# Tuning a minibinder against the lipoprotein Pal

The starting design was a helical, 64-residue minibinder set against the peptidoglycan-associated lipoprotein Pal from Nitrospirota.

Target sequence, possibly a single domain of Pal: MPIRDVFFDYDQFVIRSDAVPVLTQNATLLLNHYSDRSIVIEGHCDERGTQAYNLVLGKRRAQAVKEYLQDLGVPAERMEIVSYGKERPFCTEHSLQCWQQNRRAHFVLK

Starting binder: QPLYSLEGFDPSDRELLEGLLRALARDDAPAAVKYFELLTTEGSVSDNKAFRAAKEFDEEQQRQ

Predicted structure:
């Protein structure tokens, strides 16, 4: 069962309402199915803005997700955060759809 | 241009905030993240407040 990504609105780090069921399922998987694993939470941004600002925004996005999972019971020591800002795009087209795809927190099982 | 106002921050956080804002001004992404982390782990600034400072500074730079 994969740990699913969650998505953000432009220039925001607020957990969207559609992310809540996804993060709830992710927490359940981490606590039960993957109980002996750790994850890296990667923060990602669309291309707009500077590299430095987006690296900070990505960090804040990953931190928000970590905080949410901690509140759901996932121990902090099982979660690392990293930001890639706009340096690791999932989609490279200059479109609203592509930019939405890049505004995400991505999960990697260690 | 003077740096972003420090009025809302404790004096003990000033050096870290200045580091963050200077890194943003020169688009030094590794330094910006380093100072953001230090401000929120070694300093007394919440993640929300630190990010708000970064966002306001970035918006001011965009207006130029």
């Amino acid at each position: 069962m994969p740990i699913r990504d969650v998505f953000f609105d432009y220039d925001q780090f607020v957990i969207r309402s559609d992310a809540v069921p996804v993060l709830t399922q992710n927490a359940t998987l981490l606590l039960n199915h993957y109980s002996d694993r750790s994850i890296v939470i990667e923060g990602h941004c669309d291309e707009r803005g500077t590299q430095a600002y987006n690296l900070v925004l990505g960090k804040r996005r990953a931190q928000a997700v970590k905080e949410y999972l901690q509140d759901l019971g996932v121990p902090a020591e099982r979660m690392e955060i990293v930001s890639y800002g706009k340096e690791r795009p999932f989609c490279t087209e200059h479109s609203l759809q592509c930019w939405q795809q890049n505004r995400r927190a991505h999960f990697v099982l260690k | 241009q003077p740096l972003y106002s420090l009025e809302g921050f404790d004096p003990s956080d000033r050096e870290l905030l200045e580091g963050l804002l200077r890194a943003l001004a020169r688009d030094d992404a590794p330094a910006a993240v380093k100072y953001f982390e230090l401000l929120t782990t070694e300093g007394s600034v919440s993640d929300n407040k630190a990010f708000r400072a970064a966002k306001e500074f970035d918006e001011e730079q965009q207006r130029q």

The binder lay mainly along a Pal helix that includes Gln51 through Arg60. Binder Leu24 covered Pal's Ala52 and Tyr53, while binder Asp27 hydrogen-bonded to the target backbone nearby. The binder's second helix met Pal's Leu55, Val56 and Lys59, and its third reached across to the target's loop residues Asp11 and Phe13. All structures and effects on binding described here were computed, not measured.

## Ala29→Val

With Ala29→Val, the design ranked far worse than the start. This alanine, in the binder's second helix, had nestled against Pal's Gln51, Ala52 and Leu55. The valine version could not be placed reliably on the target, suggesting that a branched side chain did not fit there.

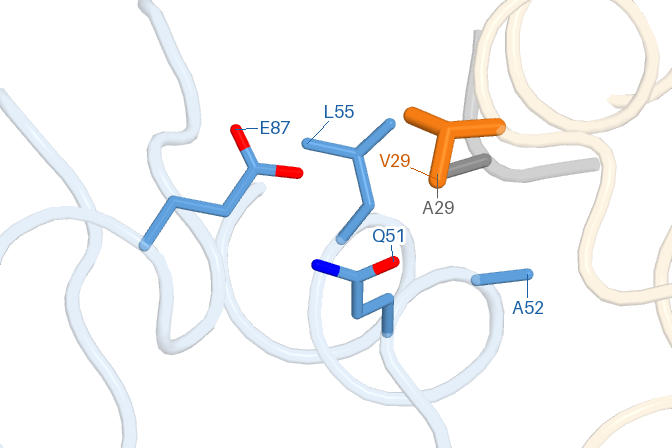
Binder Ala29→Val, with the old side chain in gray, the new one in orange, and Pal's Gln51, Ala52, Leu55 and Glu87 in blue. In every panel, a dashed line is a polar contact in that particular model; the text goes by what most predictions agree on, which may be fewer bonds.

## Ala29→Arg + Ala54→Leu

The pair Ala29→Arg + Ala54→Leu also ranked far below the start, and gave no dependable pose. Binder Ala54, in the third helix, had only grazed Pal's Tyr53 and Val56. A long, charged arginine may have crowded the target helix, but both changes added bulk, and either could have been responsible.

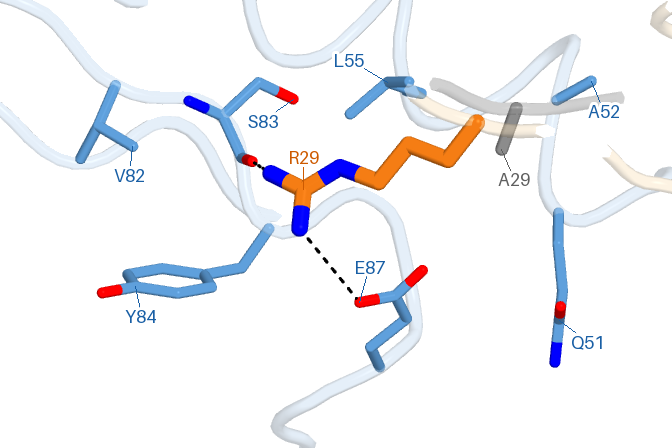
Binder Ala29→Arg among Pal's Gln51, Ala52, Leu55, Val82, Ser83, Tyr84 and Glu87.

## Ala54→Met

Ala54→Met left the modelled interaction about as strong as before. Methionine settled against Pal's Tyr53 and Val56, which alanine had hardly reached. However, binder Phe36 lost its packing against target Lys59, as did binder Phe51 against target Arg60. Gains and losses may have cancelled, and the starting design remained the current lead.

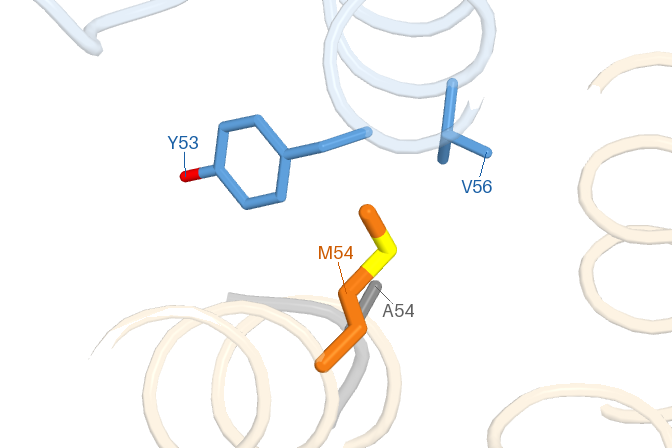
Binder Ala54→Met beside Pal's Tyr53 and Val56.

## Glu37→Tyr + Asp47→Glu + Glu59→Leu

The candidate carrying Glu37→Tyr + Asp47→Glu + Glu59→Leu ranked far worse. Binder Glu37 had formed a salt bridge with Pal's Lys59, which tyrosine could not reproduce. Binder position 47, previously near target Glu67, stayed acidic, while leucine removed a negative charge that had faced target Asp11. The lost bridge was a plausible cause, but no trustworthy pose emerged and the effects could not be separated.

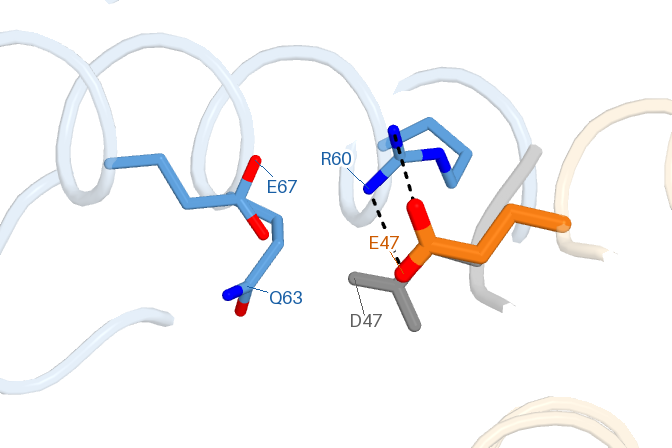
Binder Asp47→Glu with Pal's Arg60, Gln63 and Glu67.

## Ala29→Asp + Asp58→Gln

Ala29→Asp + Asp58→Gln fell far behind the current lead in rank, and its placement on Pal was uncertain. Burying an aspartate against target Ala52 and Leu55 would probably be costly, since charged groups prefer water. Binder Asp58 had rested on target Tyr53, though, so its replacement may also have mattered.

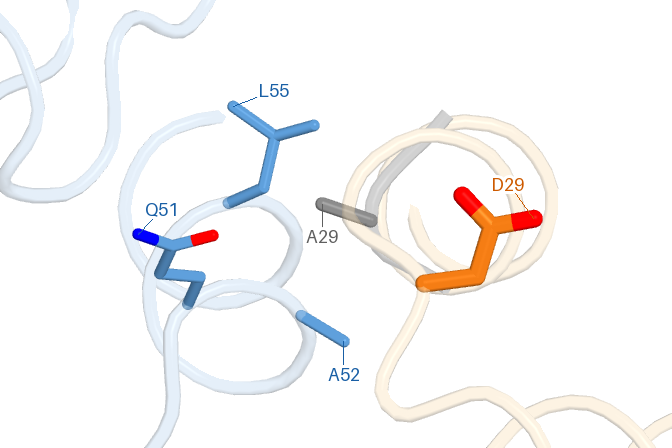
Binder Ala29→Asp, overlaid on the earlier design's pose, with Pal's Gln51, Ala52 and Leu55.

## Phe51→Val

On its own, Phe51→Val made the design rank far worse. From the binder's third helix, this ring had spanned Pal's Phe13, Tyr53, Val56, Leu57 and Arg60. Valine is hydrophobic too, but was probably too short to cover that largely nonpolar surface, and no convincing complex was predicted.

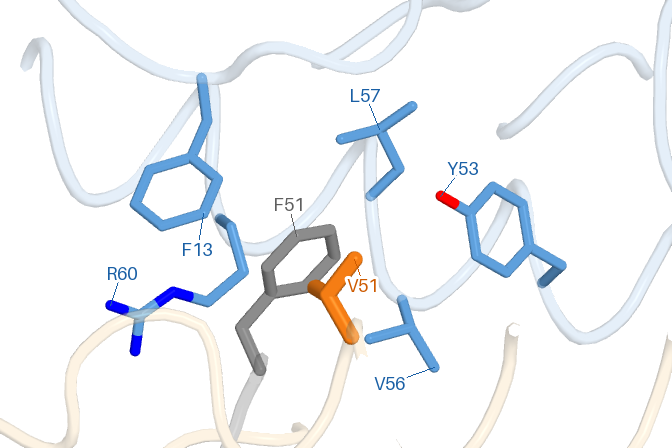
Binder Phe51→Val with Pal's Phe13, Tyr53, Val56, Leu57 and Arg60.

## Ala29→Gly

The modelled interaction got stronger with Ala29→Gly, and this candidate became the current lead. Where alanine had pressed against Pal's Gln51, Ala52 and Leu55, glycine only brushed the latter two. Taken with the valine result, this suggested a spot so tight that even a methyl group was in the way.

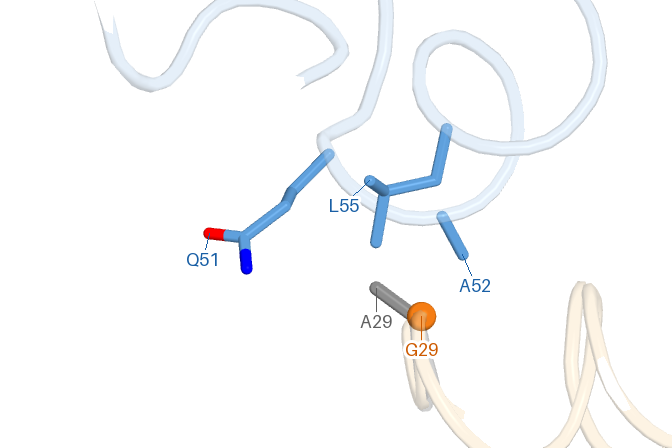
Binder Ala29→Gly facing Pal's Gln51, Ala52 and Leu55.

## Asp47→Pro

Added to the glycine design, Asp47→Pro ranked better and was carried forward. The aspartate had leaned on Pal's Arg60 but sat close to the like-charged target Glu67. Proline kept the arginine contact and also met target Gln63. Relief of charge repulsion was a likely benefit, and proline's rigid ring is often tolerated near the start of a helix.

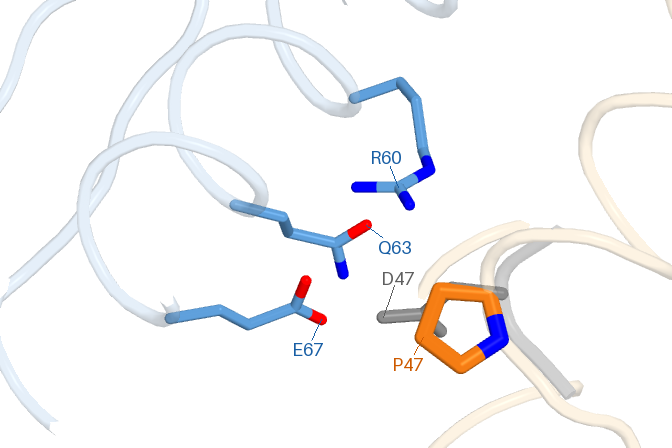
Binder Asp47→Pro near Pal's Arg60, Gln63 and Glu67.

## Phe36→Ser

Phe36→Ser made the modelled interaction much weaker. In the current lead, this second-helix ring lay across Pal's Val56, Lys59 and Arg60, whereas serine scarcely reached the valine. Packing also disappeared between binder Glu37 and target Lys59, and between binder Phe51 and target Val56. The ring therefore seemed to support its neighbours as well as make its own contacts.

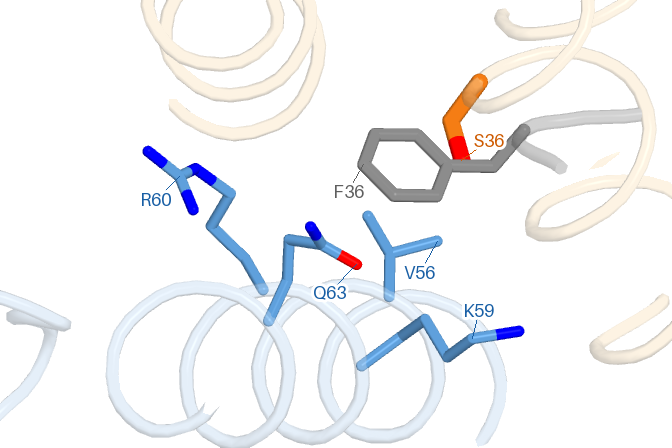
Binder Phe36→Ser with Pal's Val56, Lys59, Arg60 and Gln63.

## Asn48→Thr + Ala54→Met + Lys55→Arg

Together, Asn48→Thr + Ala54→Met + Lys55→Arg strengthened the modelled interaction, and all three entered the current lead. Threonine gave up asparagine's hydrogen bond to Pal's Arg60 and just touched target Phe13. Methionine covered target Tyr53 and Val56. Arginine, rich in hydrogen-bond donors, kept lysine's salt bridge to target Asp11 and added a bond to that residue's backbone.

Elsewhere, binder Pro47 gained contact with target Phe13, binder Asp58 left target Tyr53, and binder Glu59 no longer sat close to target Asp11. Methionine alone had made little difference in the starting design, so the gain could have come from its partners or from the combination.

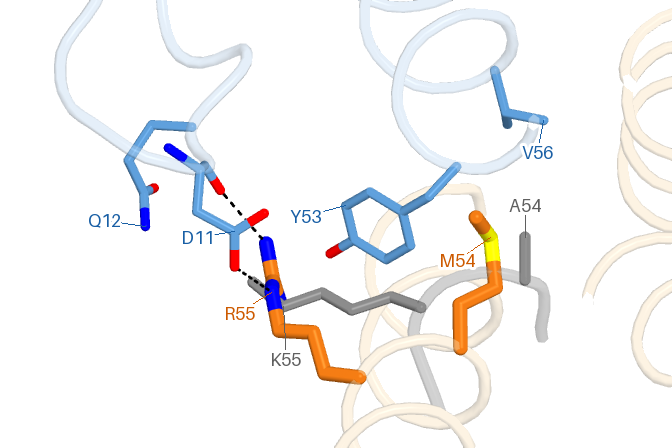
Binder Lys55→Arg and Ala54→Met with Pal's Asp11, Gln12, Tyr53 and Val56.

## Asp28→Asn + Thr48→Lys + Phe51→Pro

Asp28→Asn + Thr48→Lys + Phe51→Pro ranked far worse, with no reliable binding arrangement. The binder's loop residue Asp28 had only skimmed Pal's Ala52, and binder Thr48 was similarly peripheral. Proline was the likeliest culprit, since it removed the central aromatic ring and could distort the third helix, although this candidate did not isolate it.

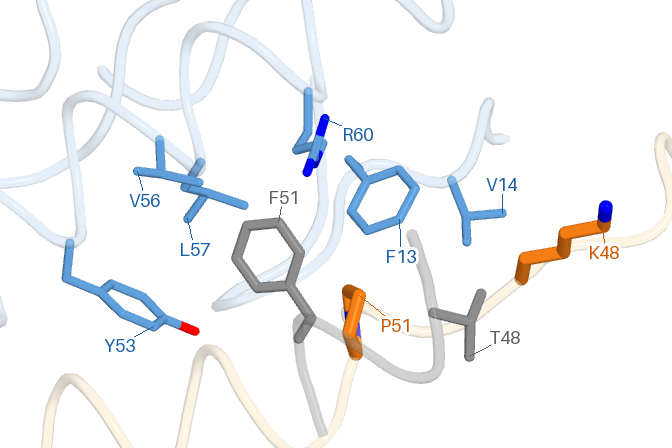
Binder Phe51→Pro and Thr48→Lys with Pal's Phe13, Val14, Tyr53, Val56, Leu57 and Arg60.

## Met54→Leu

The modelled interaction weakened sharply with Met54→Leu. Leucine still lay against Pal's Tyr53 and Val56, but the surrounding interface shifted. Binder Leu24 lost target Tyr53, and binder Pro47 lost target Phe13 and Arg60. Binder Asp58 regained target Tyr53, while binder Glu59 again approached the like charge of target Asp11. Leucine's branching may have forced adjustments that flexible methionine avoided.

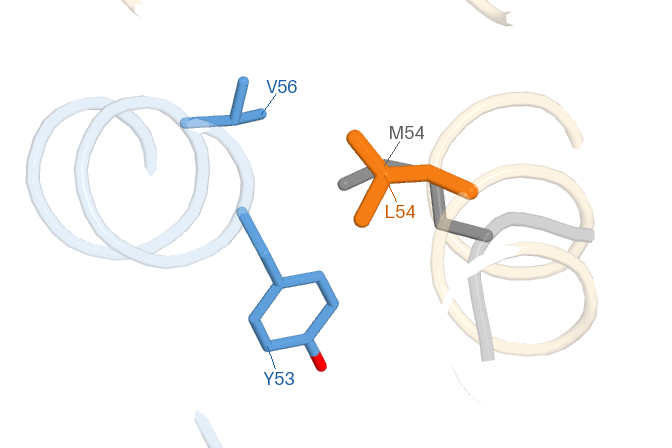
Binder Met54→Leu next to Pal's Tyr53 and Val56.

## Met54→Trp

Met54→Trp likewise ranked far worse than the current lead. No well-defined pose was available to compare with methionine's packing on Pal's Tyr53 and Val56. The large, rigid indole was presumably more than this space could hold.

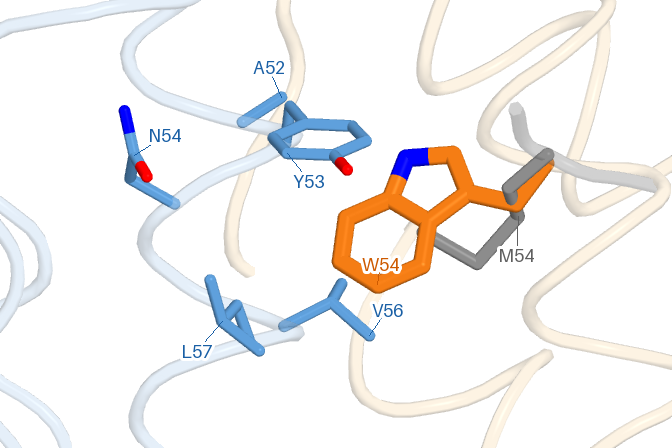
Binder Met54→Trp among Pal's Ala52, Tyr53, Asn54, Val56 and Leu57.

## Asp28→Glu + Phe51→Ile

After Asp28→Glu + Phe51→Ile, the modelled interaction was weaker, and neither change was kept. Glutamate, like aspartate, hardly touched Pal's Ala52. Isoleucine held on to target Phe13 and Leu57 but lost target Tyr53, Val56 and Arg60. Binder Arg55 also lost its hydrogen bond to the target backbone, although binder Asp58 gained packing and hydrogen bonds with target Thr50. The smaller footprint at binder position 51 was the most plausible explanation.

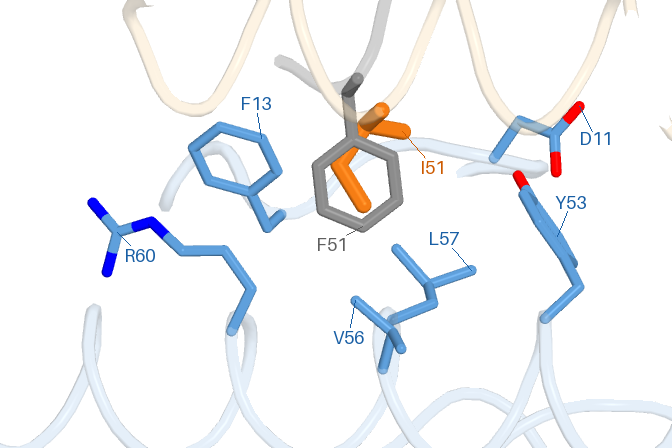
Binder Phe51→Ile with Pal's Asp11, Phe13, Tyr53, Val56, Leu57 and Arg60.

## Met54→Ile

The Met54→Ile candidate ranked worse, so methionine stayed. Isoleucine retained the packing against Pal's Tyr53 but not against its Val56. Shorter and branched close to the backbone, it probably could not stretch across both.

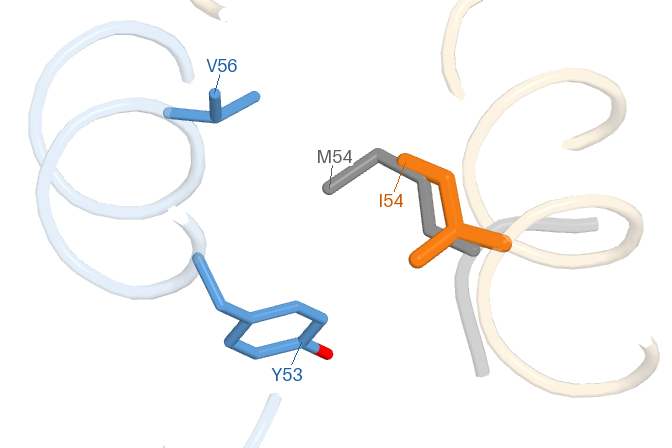
Binder Met54→Ile alongside Pal's Tyr53 and Val56.

## Asp58→Met + Gln62→Glu

Asp58→Met + Gln62→Glu ranked better and became the current lead. In the preceding lead, neither of these third-helix residues had a persistent contact with Pal. Methionine now lightly touched target Thr50 and Tyr53, while glutamate still had no stable partner. Such faint contacts did not explain the gain, and neither change could be credited alone.

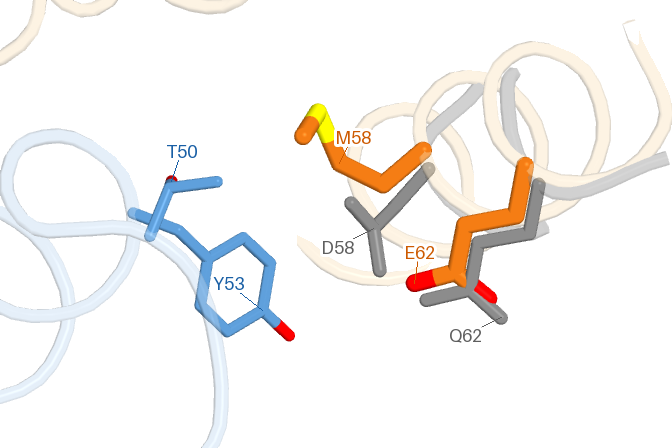
Binder Asp58→Met and Gln62→Glu with Pal's Thr50 and Tyr53.

## The resulting design

The best design overall carried Ala29→Gly + Asp47→Pro + Asn48→Thr + Ala54→Met + Lys55→Arg + Asp58→Met + Gln62→Glu. It ranked far better than the start, and its interface was predicted with confidence.

Final binder: QPLYSLEGFDPSDRELLEGLLRALARDDGPAAVKYFELLTTEGSVSPTKAFRAMREFMEEQERQ

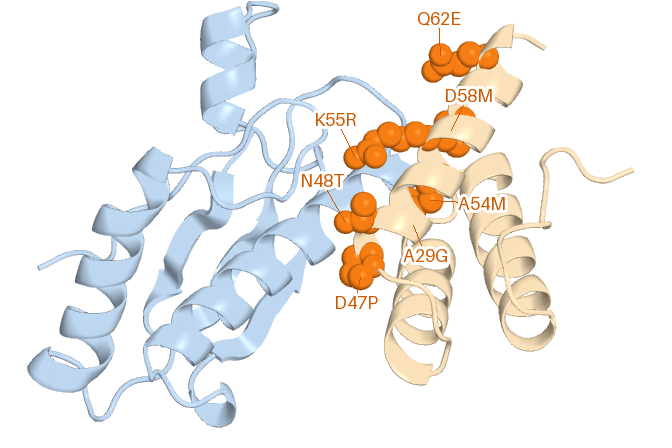
The whole final complex, with Pal in pale blue, the binder in pale orange, and side chains that differ from the start as orange spheres.

## What Pal wanted from a binder

The predictions favored a hydrophobic core over Pal's Tyr53 and Val56, carried by the binder's aromatic Phe36 and Phe51. Binder Leu24 and Val33 extended that surface and binder Asp27 held the target backbone, though these three were never varied. At binder position 54, flexible methionine was preferred to leucine, isoleucine or tryptophan, although by itself it had been no better than alanine.

Around this core, the predictions favored glycine at binder position 29 and uncharged proline at 47. The best design also paired binder Glu37 with target Lys59 and binder Arg55 with target Asp11, but neither salt bridge was tested in isolation. The changes to avoid were shrinking the aromatic anchors, adding bulk at binder position 29, and putting branched or oversized side chains at 54. An acidic residue beside Pal's Glu67 was probably a liability too.